The target is a GNAT family N-acetyltransferase from Anaerococcus, possibly just one domain of it. Enzymes of this family typically move an acetyl group from acetyl-CoA onto a substrate.

Target sequence: MYRQENPRIYIEKINRQTAMDLKYWGKFEDPRLSGYNYGDLSDFEINFWYNSVSTPRKRYFAVKKSEDDRFIGFLGLKNYNPLTKRSKLGIVFDPNYVSDGFGYEAMNQFLDYYFIVLKFKEMLLEVNLFNERAINLYKKLGFKECGYTSEIFENQKIDVDERYFEKKHDIIYSKILIMNLKKDDYYEL

The binder is a nanobody of 122 residues, numbered straight along the chain rather than by an antibody scheme.

Starting design: QVQLQESGGGSVQPGGSLTLSCAASGYGVSYLNRGWFRQAPGKENEGVAAIDSEEGKATYADSVKGRFTISRDNAKDTVYLRMNSLKPEDTAIYYCASDSSGVRLRLDFDYWGQGTQVTVSS

Structure prediction before any mutation:
Amino acid sequence: MYRQENPRIYIEKINRQTAMDLKYWGKFEDPRLSGYNYGDLSDFEINFWYNSVSTPRKRYFAVKKSEDDRFIGFLGLKNYNPLTKRSKLGIVFDPNYVSDGFGYEAMNQFLDYYFIVLKFKEMLLEVNLFNERAINLYKKLGFKECGYTSEIFENQKIDVDERYFEKKHDIIYSKILIMNLKKDDYYEL
Amino acid sequence: QVQLQESGGGSVQPGGSLTLSCAASGYGVSYLNRGWFRQAPGKENEGVAAIDSEEGKATYADSVKGRFTISRDNAKDTVYLRMNSLKPEDTAIYYCASDSSGVRLRLDFDYWGQGTQVTVSS
């Protein structure tokens, strides 16, 4: 079991006041990551986002720095199913706080909550195949590849790299890796 | 390609009503969140109303709450903005927009219509 004395971050349920701090987030320069530039959202768009993640089938959490309570990331459970004990993870960090190990720390804290407190048995996620850094993080946490899909990509003005994307009928699709993590496999690491 | 076509704009006296329509066409349009934005002369673009694709939950700007209603007809891939109790301040070009609710929960209104004029004057 992962443990860290004096953790740099803590996790709590997200509220509207915290969500409004998304507008202070940084910006990715990679056009394939433009869909994660939450700092560009207006107050209206943030309110729409918050309302859309505050539904019975979703559970969203803020990642905050212990030092100053700064909102630096969020984790979300989609397809939240207390009967099957499965859900799908979404995770996003402020571009200013990527590459500092916060993602790994947040995921280890959250997985303990998810498996031990919520008593869930399996976590799923979907990740764009181009996002090799995220895929490597998930593998380090013990996630295993379990499928592939594709979805219409939000940025239709990118250059198509056929390793990661495909174009059908003038529509760009992103190749998506599906991964899972089971409780027993996580704690045997 | 996703294409959005607005209709229903026009002129009306204060207190009047209009309903705007936005028909969507293209692959995957049923999975997109939809919204209405407006731009008045000399002002910045502002969000008016949006409706999520998964559960149909609506969000409104404070300036239009209680007067405007957004709704969605999935069989026709069309969203509507019913505008009641119109005020001169509602005069603007109204744009239909859509985003993606795909793998990442991201709100970028990436696709926009050409706009329809709404004018509220005596």

Everything below, poses and verdicts alike, is a structure prediction model's opinion of the interface; nobody has measured any of it in a lab.

In the starting pose, the nanobody sits over a helical stretch of the target centered on F48. Binder residues N33, A50, D52, T59, L107 and F109 all pack against that one aromatic ring, and A50 also reaches target F44, as does framework F37. Around this core, binder E54 forms a salt bridge with target K58, T59 hydrogen-bonds to target N51, and Y27 rests on target I152. The CDR3 loop runs along target residues 35 to 38, with R106 doing most of the side-chain work there.

## Variant 1: N33Q + A50L

Both changes swap in a longer side chain at the F48 core. N33 (CDR1) packs on target F48, and A50 (CDR2) packs on target F44 and F48.

Binder with N33Q and A50L: a far weaker predicted hit than the parent, so the parent stays. The model finds no placement it trusts, so there are no new contacts to read. Extra bulk in a packed spot may be the problem, but the pair can't be split here.

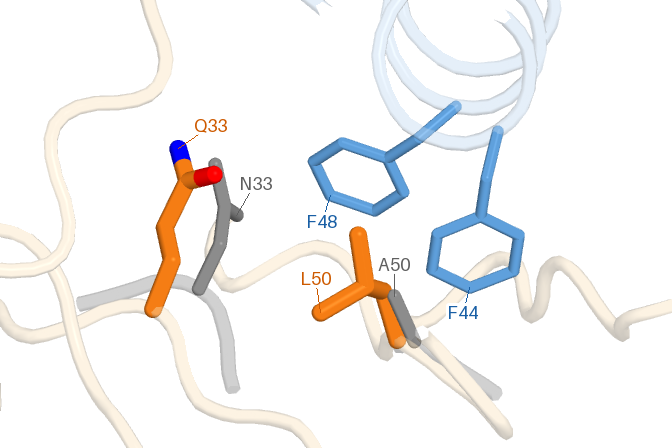
Close-up of N33Q and A50L near target F44 and F48, with the old side chains in gray, the new ones in orange and the target's residues in blue. These views use one predicted model apiece and draw its polar contacts as dashes; the text follows the consensus of the predictions, so the two can differ.

## Variant 2: T59W + G102H + V103H

T59 (CDR2) packs on target N47 and F48 and hydrogen-bonds to N51. In CDR3, G102 only grazes target E151, while V103 makes a hydrogen bond to K78 through its backbone.

Per the model, this trio probably impairs recognition of the target, and by a large margin. The parent is kept. Again the pose is too uncertain to interpret. Tryptophan is much larger than threonine and has no hydroxyl, which may count against it at 59, though the two histidines could be just as responsible.

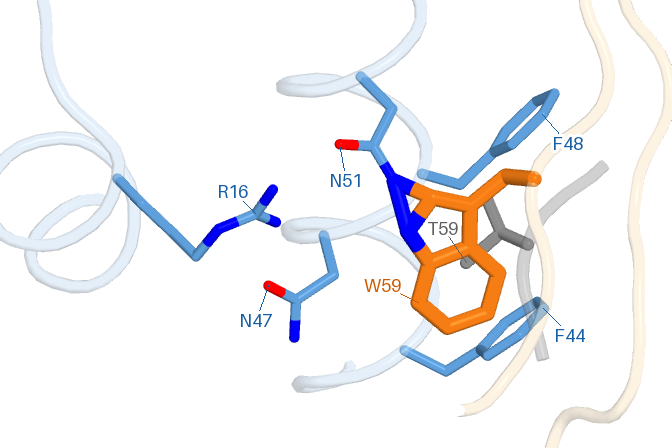
Close-up of T59W, with target residues R16, F44, N47, F48 and N51 drawn.

## Variant 3: N33D + T59H + D110R

N33 and T59 are the same F48 neighbors as before, and T59 also holds its hydrogen bond to target N51. D110, late in CDR3, sits at the fringe of target E154.

Flag on N33D, T59H and D110R: possible affinity loss, a large one by prediction. The parent remains in place. No reliable pose comes back. One guess is that a charged aspartate is a poor partner for the F48 ring. Whether the arginine at 110 helps or hurts can't be told from this mix.

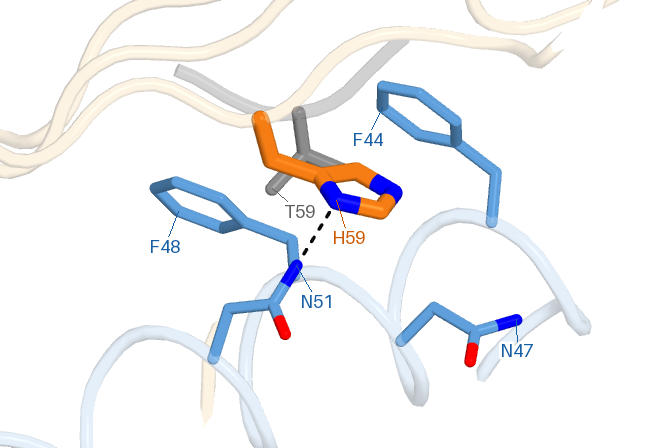
Close-up of T59H, with target residues F44, N47, F48 and N51 drawn.

## Variant 4: K57I + L105R + R106S

K57 (CDR2) packs on target N51 and hydrogen-bonds to its backbone. L105 (CDR3) offers only a backbone hydrogen bond to target Y38. R106 packs on target G35, N37 and Y38, and its side chain hydrogen-bonds to the backbone of N37.

Quick pass on this trio: it seems to help binding, a plain predicted gain, and it becomes the new parent. I57 now packs on target N51 and T55. R105 keeps the backbone bond to Y38 and adds a salt bridge with target E154. S106 hydrogen-bonds to target G35 through both backbone and side chain. Elsewhere, F109 picks up a backbone hydrogen bond to target E45, while binder D108 ends up near the like-charged D40 and E45. The new opposite-charge pair at E154 is a likely contributor, but the three changes aren't separated.

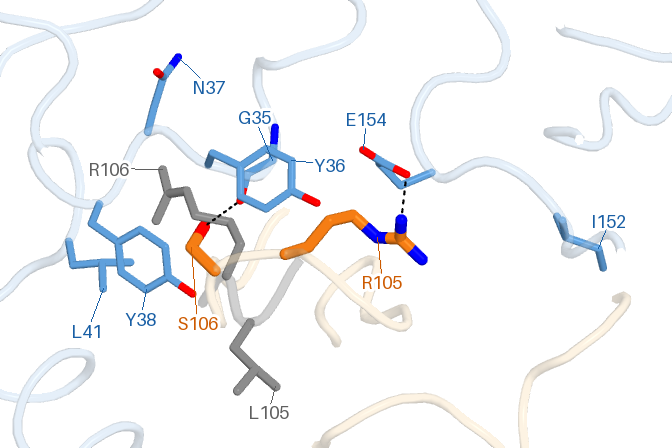
Close-up of L105R and R106S, the old binder laid onto the new pose, with target residues G35, Y36, N37, Y38, L41, I152 and E154 drawn.

## Variant 5: D52N

D52 (CDR2) packs on target F48 and has no charged partner on the target.

Next to the parent, the D52N variant is predicted to bind about equally well, so it isn't carried forward. N52 still packs on F48, though F109's backbone hydrogen bond to target E45 drops out of the model. The likely reading is that the negative charge at 52 isn't doing much, since the packing survives without it.

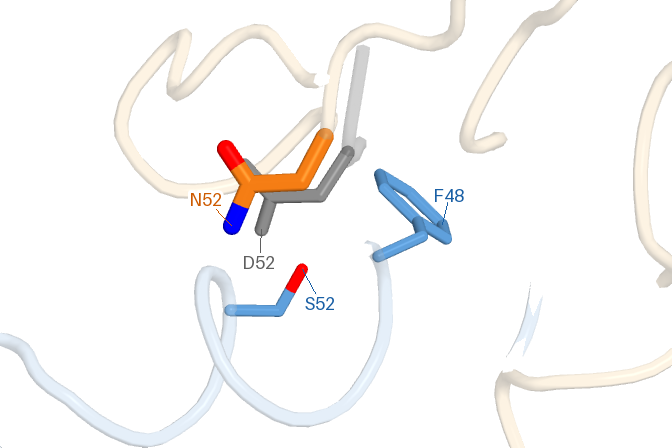
Close-up of D52N, with target residues F48 and S52 drawn.

## Variant 6: N33V

Here N33 changes alone, so position 33 gets a clean test. It packs on target F48, and valine is of similar size but has no polar group.

Binder with N33V: a far weaker hit than the parent, by prediction. The parent holds. The model loses confidence in the pose altogether. Asparagine's polar amide may matter here, but its one listed contact, packing on F48, doesn't explain a drop this big.

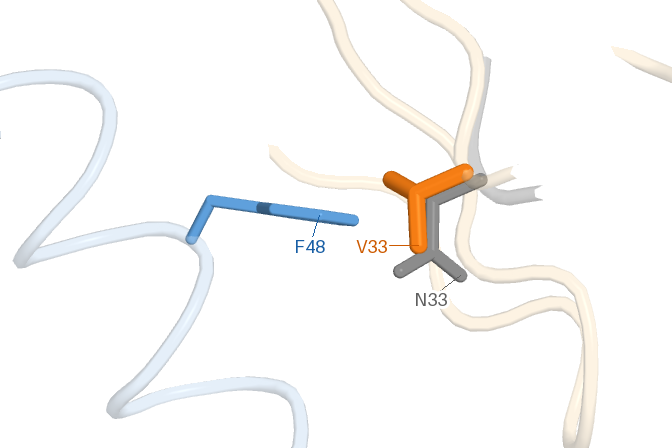
Close-up of N33V, the variant laid onto the earlier design's pose, with target residue F48 drawn.

## Variant 7: Y31K

Y31 sits in CDR1 and has no steady contact with the target. The change trades a neutral aromatic for a flexible positive charge.

Per the model, Y31K probably enhances recognition of the target, a plain gain, and it joins the parent. K31 has no steady target contact either, so the contacts don't explain the improvement. It is a single change, so the predicted gain does belong to it.

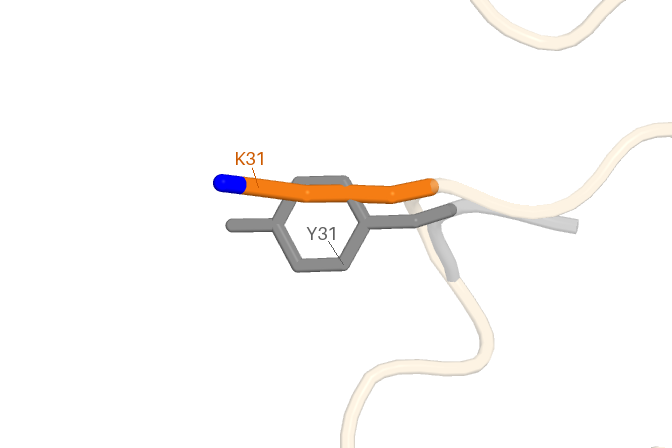
Close-up of Y31K, where no target residue is close enough to be drawn.

## Variant 8: I57W + T59H + V103W

I57 packs on target N51 and T55. T59 has its packing on N47 and F48 plus the hydrogen bond to N51. V103 now lies only at the edge of target K78.

Flag on I57W, T59H and V103W: possible affinity loss, again predicted to be large. The parent stays. This time there is a pose to read. W57 packs on target F48, N51 and S52, H59 on F44, N47 and F48, and W103 on E126, V127, N128, E151 and I176. But T59's hydrogen bond to N51 is gone, D52 comes off F48, and E55 loses its contacts with T55 and R57. The added bulk probably costs the neighbors more than it brings in.

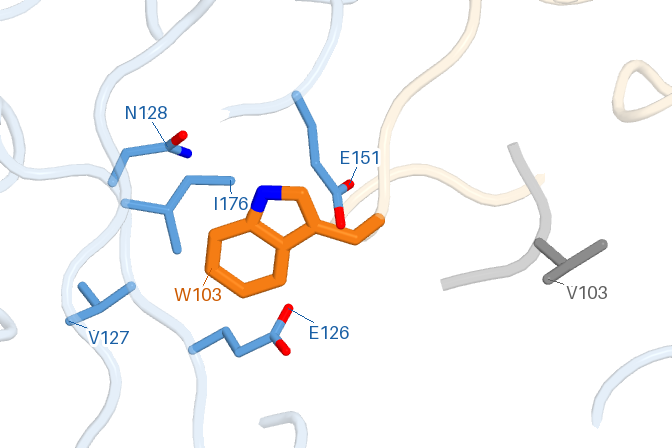
Close-up of V103W, the old binder laid onto the new pose, with target residues E126, V127, N128, E151 and I176 drawn.

## Variant 9: N33V + T59V

Both positions lose their polar groups. N33 packs on target F48; T59 packs on N47 and F48 and hydrogen-bonds to N51.

Quick pass on N33V with T59V: it seems to hurt binding, badly, according to the prediction. The parent is unchanged. V33 still packs on F48, and V59 packs on F44, N47 and F48. What disappears is the N51 hydrogen bond, which valine's side chain can't make, along with Y27's packing on target Y173, D52's on F48, and the E54–K58 salt bridge. N33V already fares badly alone, so T59V's share is unclear.

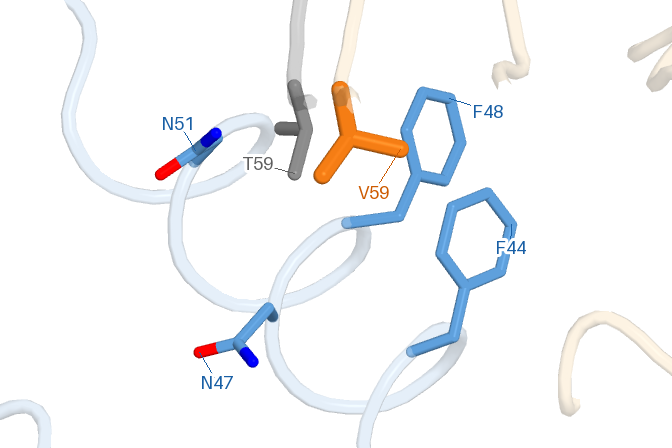
Close-up of T59V, with target residues F44, N47, F48 and N51 drawn.

## Variant 10: D52G + F109P

D52 packs on target F48. F109, near the end of CDR3, packs on target E45 and F48.

Next to the parent, the D52G and F109P variant is predicted to bind far worse, and it is dropped. There is no trustworthy pose. Proline gives up the aromatic ring that faces F48, which may be the larger loss, but glycine also removes a side chain there.

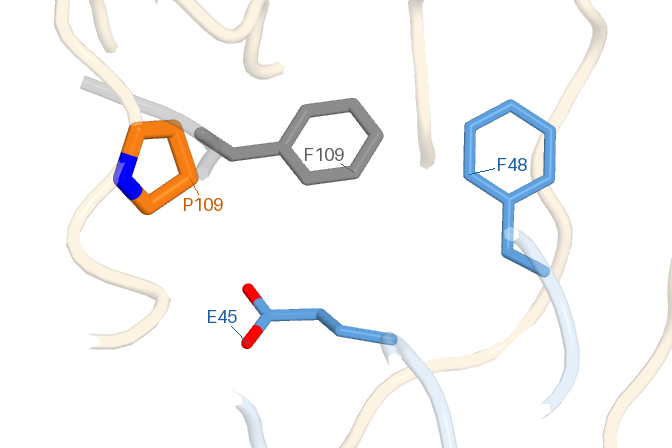
Close-up of F109P, the variant laid onto the earlier design's pose, with target residues E45 and F48 drawn.

## Variant 11: A50F + S106T

A50 packs on target F44 and F48. S106 hydrogen-bonds to target G35 through backbone and side chain, makes a backbone hydrogen bond to Y38, and packs on Y38.

Binder with A50F and S106T: a far weaker predicted hit than the parent, which stays put. The pose can't be relied on. Phenylalanine is far bulkier than alanine, so crowding at 50 is a fair suspicion. Threonine keeps the hydroxyl and adds only a methyl, but it isn't cleared by this test.

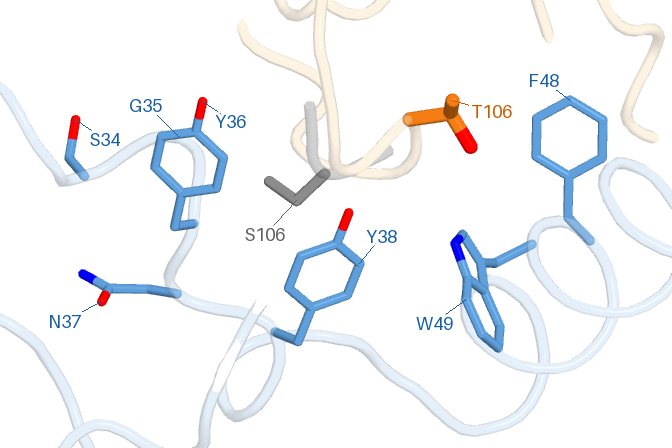
Close-up of S106T, the variant laid onto the earlier design's pose, with target residues S34, G35, Y36, N37, Y38, F48 and W49 drawn.

## Variant 12: N33A + I57L + L107Y

N33 packs on target F48, I57 on N51 and T55, and L107 (CDR3) on F48 and W49.

Per the model, this trio probably impairs recognition of the target, and strongly. The parent carries on. A33 still packs on F48, L57 keeps N51 but not T55, and Y107 adds S52 to F48 and W49. Meanwhile E55 loses its contacts with T55 and R57, and T59 comes off N47. Those losses fit a weaker interface, though they don't say which change causes them.

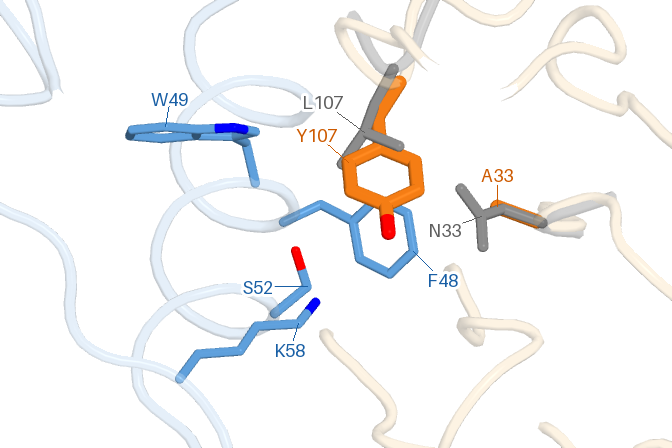
Close-up of N33A and L107Y, with target residues F48, W49, S52 and K58 drawn.

## Variant 13: Y27W + A50T + R104Y

Y27 (CDR1) packs on target I152, I171 and Y173. A50 packs on F44 and F48, and R104 (CDR3) lies against target E126.

Flag on Y27W, A50T and R104Y: possible affinity loss, large by prediction. The parent is retained. No dependable pose emerges. R104Y removes a positive charge beside an acidic residue, a plausible cost, but the other two changes are equally open to blame.

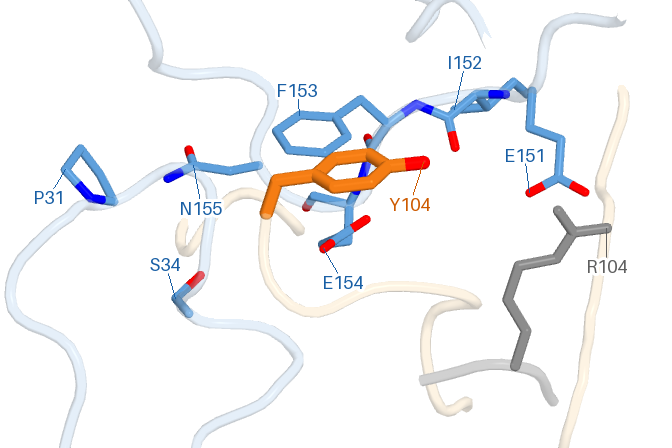
Close-up of R104Y, the variant laid onto the earlier design's pose, with target residues P31, S34, E151, I152, F153, E154 and N155 drawn.

## Variant 14: S100R + L107P

S100 (CDR3) packs on target E154, and L107 packs on F48 and W49.

Quick pass on S100R with L107P: it seems to help binding, a plain predicted gain, and the pair becomes the new parent. R100 still packs on E154, now bringing a positive charge to an acidic neighbor. P107 keeps F48 and W49 and adds L41. Either change could be behind the gain.

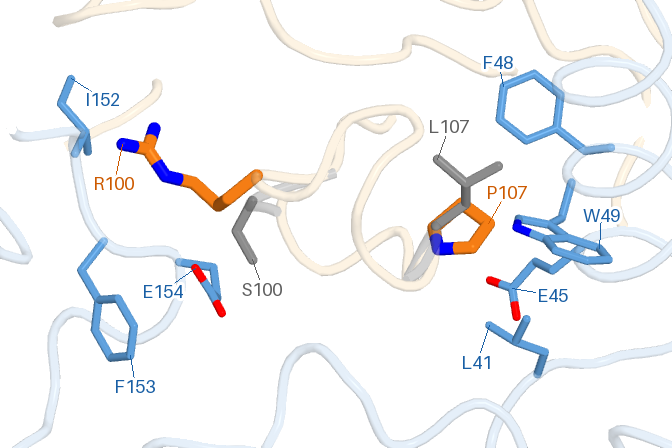
Close-up of S100R and L107P, with target residues L41, E45, F48, W49, I152, F153 and E154 drawn.

## Variant 15: I57V

I57 packs on target N51 and T55. Valine is one carbon shorter and just as hydrophobic.

Next to the parent, the I57V variant is predicted to bind about equally well, so the parent keeps its isoleucine. V57 packs on N51 and S52 instead of N51 and T55. The similar hydrophobic character probably explains why so little changes.

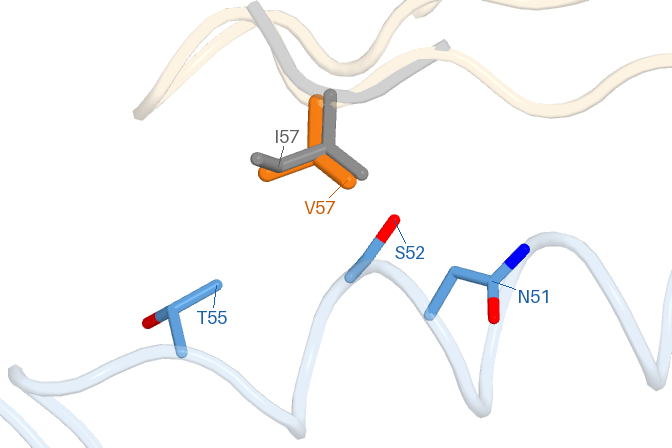
Close-up of I57V, with target residues N51, S52 and T55 drawn.

## Where it ends up

The overall best is the parent from variant 14, carrying Y31K, K57I, S100R, L105R, R106S and L107P. It is predicted to be far better than the starting design, with a confident modelled interface.

Final design: QVQLQESGGGSVQPGGSLTLSCAASGYGVSKLNRGWFRQAPGKENEGVAAIDSEEGIATYADSVKGRFTISRDNAKDTVYLRMNSLKPEDTAIYYCASDRSGVRRSPDFDYWGQGTQVTVSS

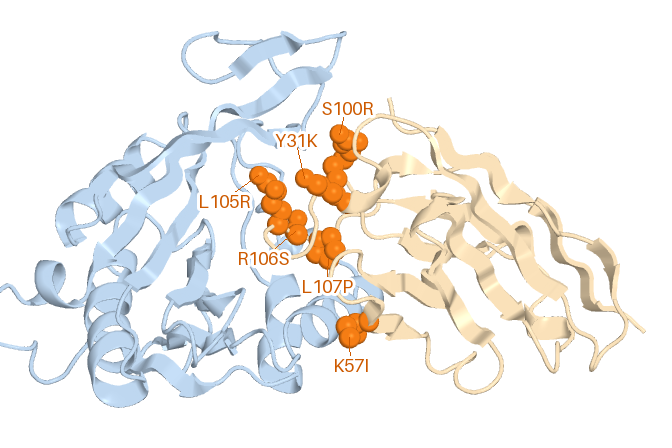
The whole final complex, target in pale blue and binder in pale orange, with the side chains that differ from the start as orange spheres.

## What this target wants from a binder

The predictions favor a snug, mostly small-residue surface around target F48. Keep N33: valine alone is predicted to be much worse, and glutamine, aspartate and alanine appear only in losing combinations. Keep A50 small; leucine, phenylalanine and threonine all sit in losing mixes, so that advice is probable rather than proven. T59 pairs packing with a hydrogen bond to N51, and no mix replacing it with tryptophan, histidine or valine does well. Position 52 tolerates asparagine. At 57, a mid-sized branched hydrophobe suits N51 and its surroundings, with isoleucine and valine about level.

CDR3 faces acid. In the final model R104 pairs with target E126, R105 with E151 and E154, and R100 lies on E154, so positive side chains look well placed there. Serine at 106 fits against G35 and Y38, and proline at 107 covers L41, F48 and W49. K31 helps by prediction for reasons the contacts don't show.

Avoid large aromatics pushed into CDR2, and be wary of losing the F109 ring or the arginine at 104, though both were only changed alongside other residues. Binder D108 still sits near like-charged E45, a possible weak spot that no variant here tests.